The binder covered a broad face of a zeta toxin domain-containing protein from Xanthocytophaga. That surface took in the target's N-terminal stretch, the beta strands beside it, several loops and part of a helix near the C terminus. The binder was a 115-residue nanobody, numbered here sequentially along the chain rather than by an antibody scheme.

Target sequence: MNVSSTEELYGDQYTTVYFLLVQKIAIVKVHNAFVPMSNYREALRQIAGFAEQRQINKLIIDAQNLVAYHRPSVEWSFTDWKRQAFNHGLSVYCYVLPRNEEYQKKLKNEIHRIKNANPDLGFLKQIRISFCDSLDEAVME

Starting nanobody: QVQLQESGGGLVQAGGSLRLSCAASGSTIRGNDMTWYRQAPGKQREWVATMLTETLILYASSVEGRFTLSRDNAKNTVYLQMNSLKPEDTAVYYCNLQARGQRYWGQGTQVTVSS

Every structure and binding effect described here was predicted by computation, not measured. A script chose the substitutions, and each candidate was built on and compared with the parent, meaning the best design up to that point.

## Candidate 1: position 56

Changing L to A at position 56, in CDR2, put the design far behind in the prediction. The leucine had rested against L135 in the target's helix. Alanine instead touched the target's M1 and formed a backbone hydrogen bond with it, while binder I57 picked up target N2. Meanwhile, binder T53 lost its hydrogen bond to target D136, and binder L58 lost touch with target L20. A methyl group was probably too small to keep CDR2 seated against the helix.

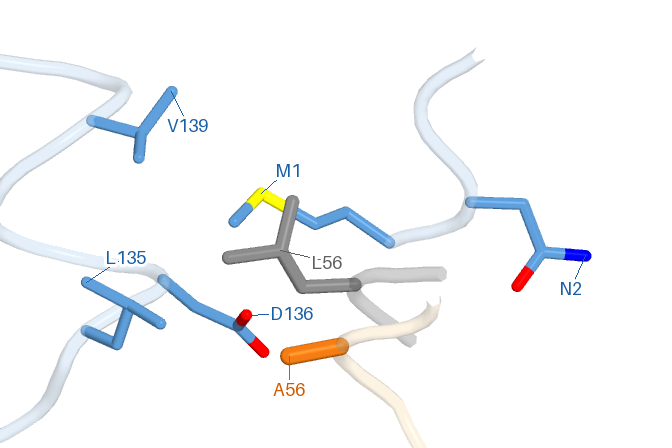
L to A at position 56 near target M1, N2, L135, D136 and V139, with the old side chain gray, the new one orange and target residues blue. Here and below, any dashes link polar atoms that lie close in one sampled model; some don't hold up in repeat predictions, and the text doesn't count them.

## Candidate 2: position 58

With L to R at position 58, also in CDR2, predicted affinity was much lower. The leucine had lain across T6, Y18 and L20 on the target's strands. The arginine version could not be placed reliably on the target, so there were no new contacts to interpret. A long, charged side chain was plausibly a poor fit for this largely nonpolar patch.

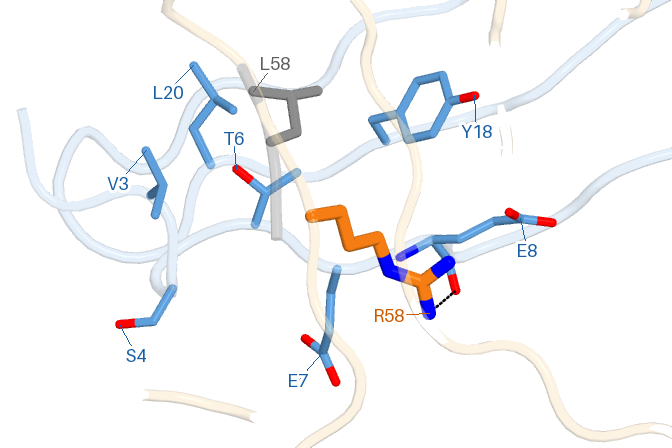
L to R at position 58, with target T6, E8, Y18 and L20.

## Candidate 3: position 59

Y to D at position 59 left predicted affinity about the same, and the parent stayed. This CDR2 tyrosine had made backbone-to-backbone hydrogen bonds with target S4 and T6, and aspartate made them with V3 and T6. Binder I57 and S61 also gained contact with target N2 and S5, respectively. Main-chain pairing needs no aromatic ring, which may explain why so different a residue was tolerated.

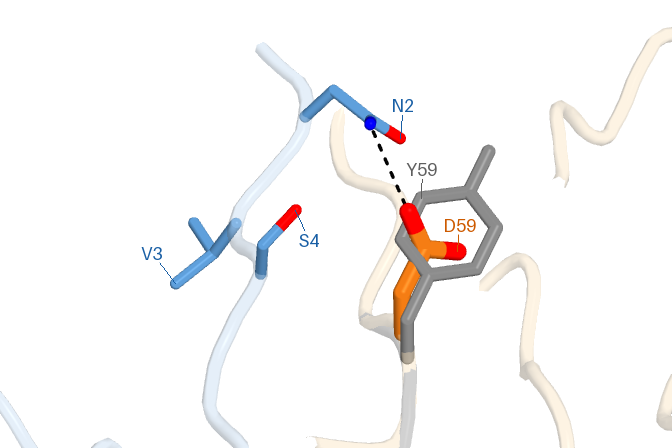
Y to D at position 59, beside target N2, V3 and S4.

## Candidate 4: position 57

The candidate carrying I to D at position 57 came out behind in the prediction. The CDR2 isoleucine had only grazed the target from M1 through S4, and aspartate was similarly loose against N2 through S4. Those contacts did little to explain the drop. One possibility is that aspartate, which favors extended strands less than isoleucine does, made this segment a poorer partner for the target's N terminus.

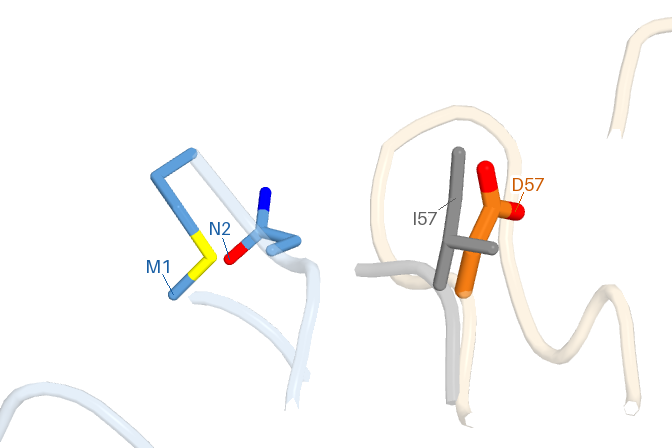
I to D at position 57, next to target M1 and N2.

## Candidate 5: position 98

Substituting Q to D at position 98, in CDR3, gave higher predicted affinity. Glutamine had simply leaned against H31 in a target loop, whereas aspartate kept that contact and added a hydrogen bond to it. A carboxylate is a good acceptor for a histidine ring NH, and this pairing apparently outweighed the loss of a hydrogen bond between binder framework Y37 and target E8. This candidate became the parent.

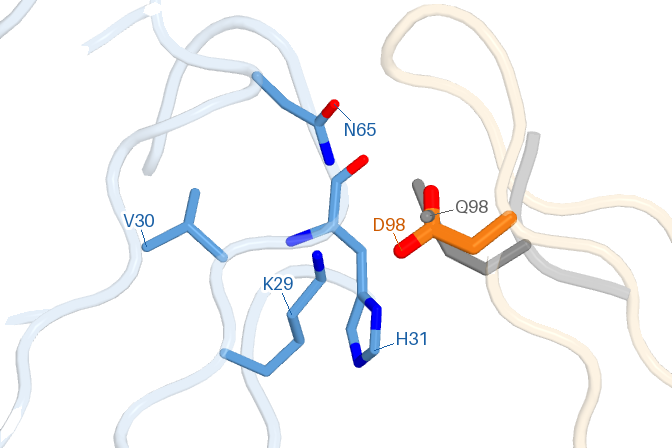
Q to D at position 98, with target K29, V30, H31 and N65.

## Candidate 6: position 59

Y to N at position 59 finished roughly level with the new parent in the prediction and was not kept. Asparagine preserved the tyrosine's backbone pairing with target T6, extended it to V3 and hydrogen-bonded to N2. Binder W47, T53 and T55 also gained contacts, with target E7, L135 and M1 in turn. The extra polar bonds may have done little more than replace bonds to water.

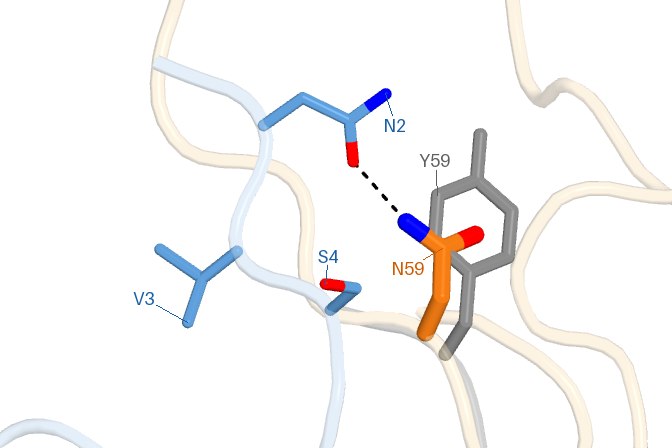
Y to N at position 59, alongside target N2, V3 and S4.

## Candidate 7: position 103

Predicted affinity fell sharply with R to L at position 103, in CDR3. Arginine had lain against target H31 while hydrogen-bonding to the backbone of target D12. Leucine still touched H31, but its side chain could not donate a hydrogen bond. New contacts from binder T55, Y59 and G101 did not compensate, suggesting that arginine's polar tip mattered beyond its bulk.

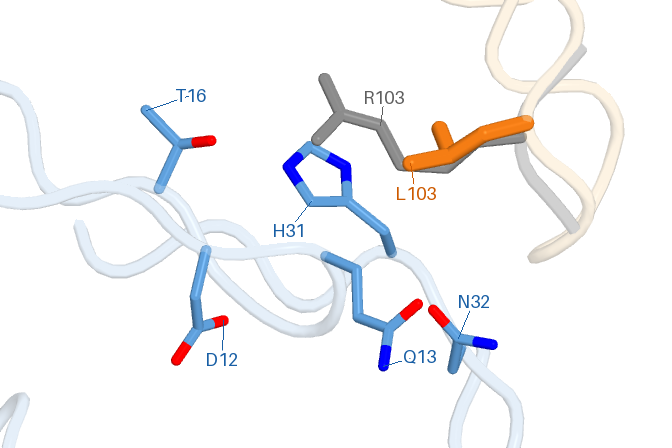
R to L at position 103, among target D12, Q13, T16, H31 and N32.

## Candidate 8: position 52

L to N at position 52 came out well behind in the prediction. This CDR2 leucine had contacted target L135, and in the starting model it had also reached Y18 and K29. With asparagine, no trustworthy bound arrangement emerged. The two residues are similar in size, so the likely problem was putting a polar amide into a nonpolar contact.

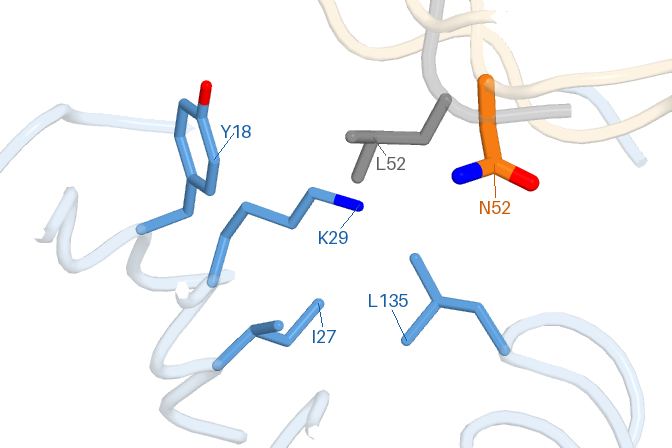
L to N at position 52, with target Y18, I27, K29 and L135.

## Candidate 9: position 56

For L to N at position 56, predicted affinity was far below the parent's. In this parent the leucine sat against V139 of the target helix, and the asparagine version left the binder's placement uncertain. Taken with the alanine result, this suggested that the position needed both bulk and hydrophobic character.

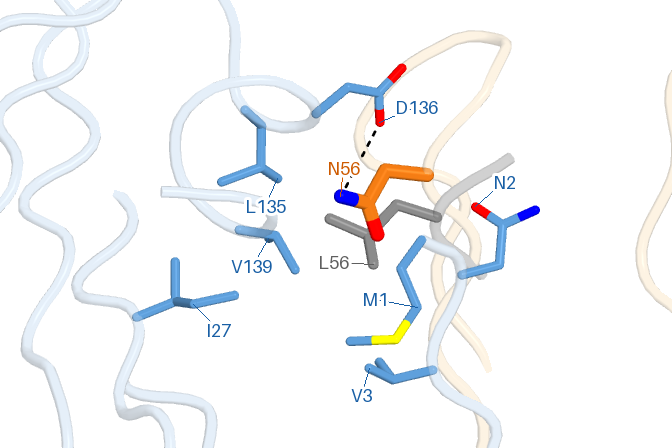
L to N at position 56, near target M1, N2, L135, D136 and V139.

## Candidate 10: position 103

R to N at position 103 trailed the parent by a wide margin in the prediction. Arginine's contact with target H31 and its hydrogen bond to the D12 backbone both disappeared, and asparagine found no lasting partner. Binder L52 gained target Y18, and binder T55 and I57 gained backbone bonds to target N2, without rescuing the result. Asparagine can donate hydrogen bonds, but it was probably too short to deliver one here.

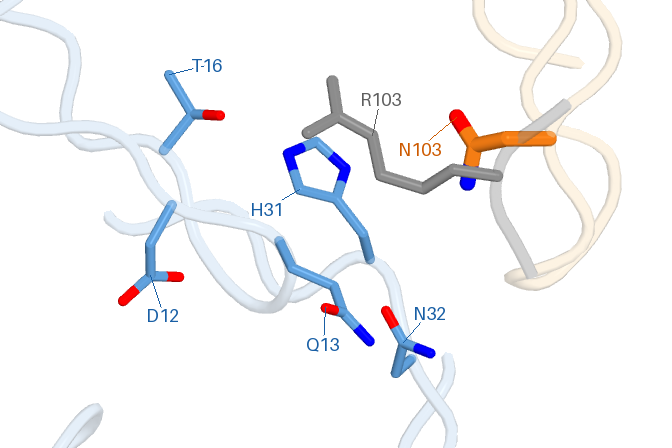
R to N at position 103, with target D12, Q13, T16, H31 and N32.

## Candidate 11: position 101

G to A at position 101, in CDR3, came out ahead in the prediction. Glycine had offered only a backbone hydrogen bond to target N32. Alanine retained it and also nestled against target N32, A33 and N65. The added methyl seemed to fill a small space among these loop residues, and it may also have made CDR3 less flexible. This became the parent, carrying D98 and A101.

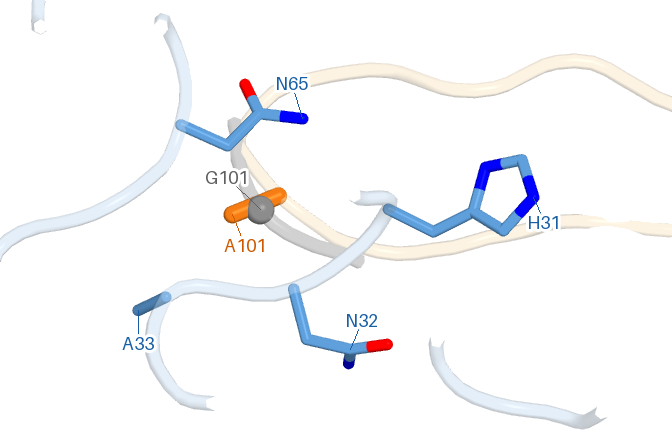
G to A at position 101, beside target H31, N32, A33 and N65.

## Candidate 12: position 53

Predicted affinity was essentially unchanged by T to S at position 53, so the parent kept its threonine. That CDR2 residue had both pressed against target D136 and hydrogen-bonded to it. Serine gave up the packing but kept the bond, implying that the hydroxyl mattered more than the methyl.

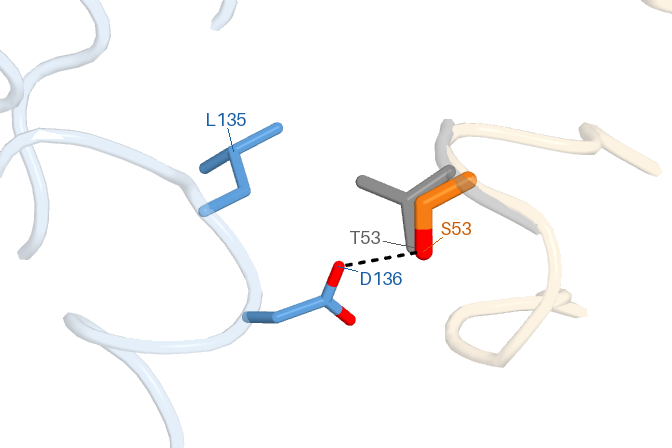
T to S at position 53, next to target L135 and D136.

## Candidate 13: position 59

With Y to V at position 59, predicted affinity was higher. Tyrosine had paired with the backbone of target T6, while valine paired with both S4 and T6 and made contact with V3. Nearby, binder T55 gained a backbone bond to target N2, binder I57 reached target M1, and binder L56 traded target V139 for N2.

Aspartate and asparagine had preserved backbone pairing here without any predicted gain. Valine's advantage probably came from being a compact, strand-favoring residue with a nonpolar surface to offer target V3. V59 joined D98 and A101 in the new parent.

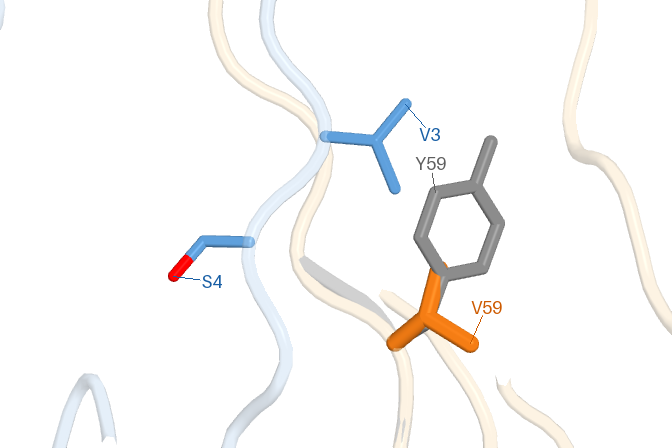
Y to V at position 59, with target V3 and S4.

## Candidate 14: position 57

I to V at position 57 made no clear difference in the prediction and was not carried forward. In this parent, isoleucine touched target M1 and V3 and paired with the backbone of N2 and S4. Valine lost only the V3 contact. Unlike aspartate, it is nonpolar and beta-branched like isoleucine, which seemed sufficient for this strand position.

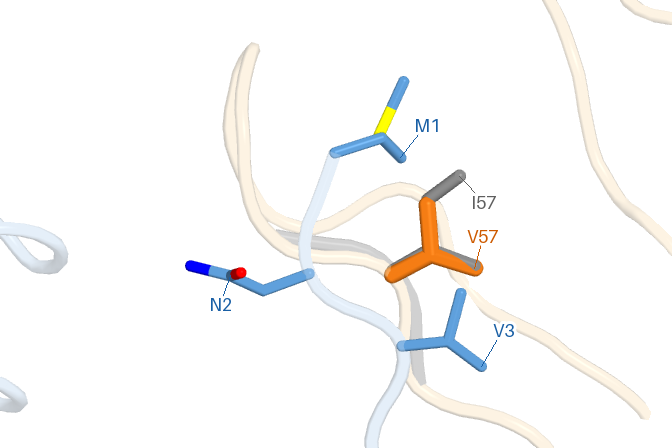
I to V at position 57, beside target M1, N2 and V3.

## Candidate 15: position 103

The prediction placed R to G at position 103 far behind the parent. Here arginine both lay against target H31 and hydrogen-bonded to it, whereas glycine made no persistent contact. Other contacts went too: binder A101 with target N65, binder L56 with target N2, and the backbone bond from binder S61 to target T6. Together with leucine and asparagine, this pointed to a need for both reach and a hydrogen-bonding tip, possibly with positive charge.

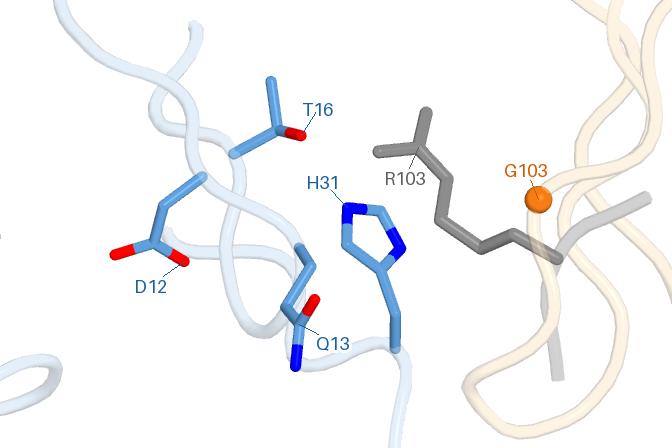
R to G at position 103, near target D12, Q13, T16 and H31.

## Candidate 16: position 58

L to F at position 58 lowered predicted affinity substantially. Phenylalanine kept leucine's contacts with target T6, Y18 and L20 and added I27, while binder L56 shifted from target N2 to L135 and D136. The contacts alone did not account for the loss. Since arginine had also fared badly, the site may have been too snug for a larger side chain, even a hydrophobic one.

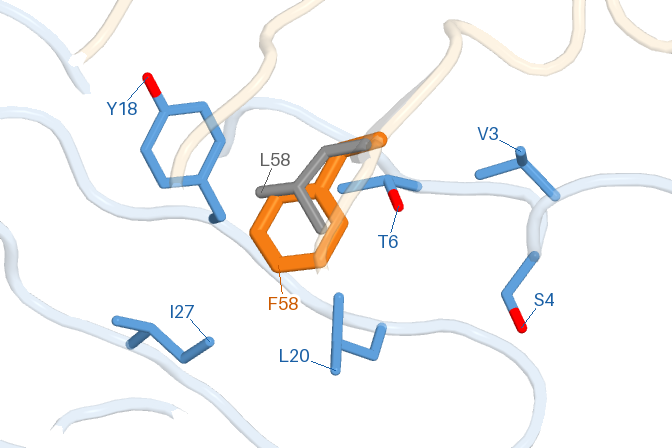
L to F at position 58, among target T6, Y18, L20 and I27.

## Candidate 17: position 56

Exchanging L to K at position 56 left the design a long way behind in the prediction. Leucine had touched target N2, and lysine kept that contact while adding hydrogen bonds to N2 and S4, so the contacts offered no direct explanation. Across the models, however, leucine had sat near the nonpolar L135 and V139 of the target helix. Alanine, asparagine and lysine may all have lacked the hydrophobic bulk suited to that neighborhood.

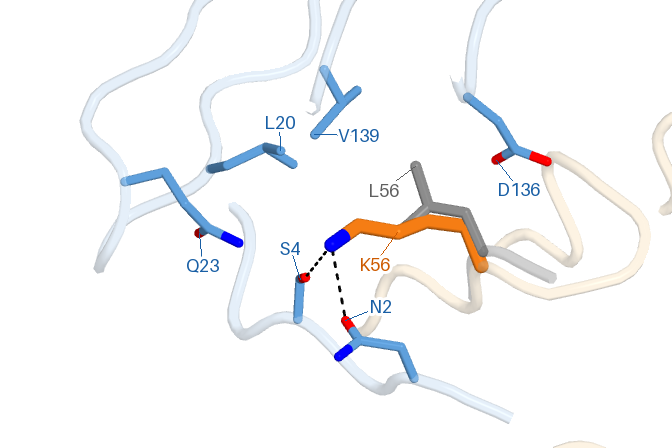
L to K at position 56, with target N2, S4, L20, D136 and V139.

## Candidate 18: position 53

T to Y at position 53 gave lower predicted affinity. Threonine had sat against target L135 and D136 and hydrogen-bonded to D136. Tyrosine lost those contacts, instead hydrogen-bonding to target K29 and touching Q64, while binder L56 moved from target N2 to L135. Given that serine was tolerated, the position appeared to suit a hydroxyl held close to the backbone, within reach of D136.

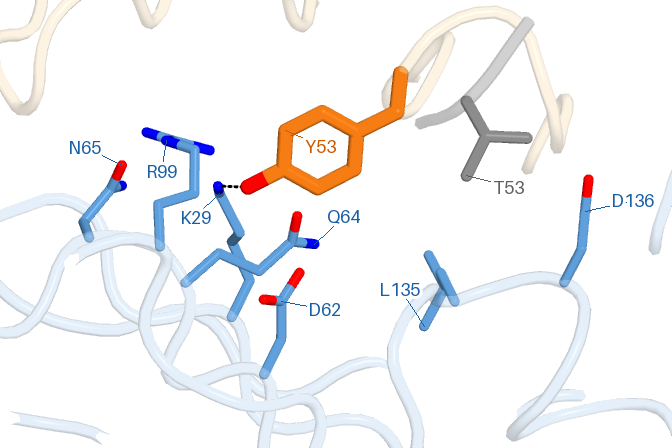
T to Y at position 53, with target K29, Q64, L135 and D136.

## What the predictions favored

The best design was candidate 13, which combined Q to D at position 98, G to A at position 101 and Y to V at position 59. Its predicted affinity was much higher than the starting nanobody's, and its interface was modelled with confidence.

Final nanobody: QVQLQESGGGLVQAGGSLRLSCAASGSTIRGNDMTWYRQAPGKQREWVATMLTETLILVASSVEGRFTLSRDNAKNTVYLQMNSLKPEDTAVYYCNLDARAQRYWGQGTQVTVSS

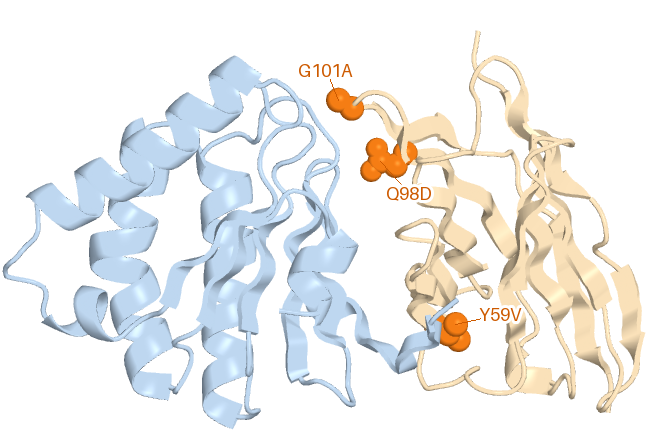
The whole final complex, with the target pale blue, the binder pale orange and the side chains that differ from the start as orange spheres.

Along the target's N-terminal strand, the predictions favored backbone pairing supported by nonpolar, beta-branched binder residues: isoleucine or valine at 57, and valine at 59. They favored leucine at binder 58 over target T6, Y18 and L20, at 52 against target L135, and at 56 between the target's N terminus and helix. Binder 53 suited threonine or serine, facing target D136.

Around target H31, the preferred CDR3 residues were aspartate at 98 and arginine at 103, with alanine at 101 against target N32, A33 and N65. The final model also kept binder D33 in a salt bridge with target K29, and binder W47 and T50 against target Y18, although those positions were never varied.

The predictions argued against polar or charged replacements for those leucines, shrinking 56, aromatic rings at 53 or 58, aspartate at 57, and shorter, uncharged residues at 103. They favored small, well-fitting side chains at 59, 98 and 101, and gave no reward for added contacts that came at the expense of the leucines or the arginine.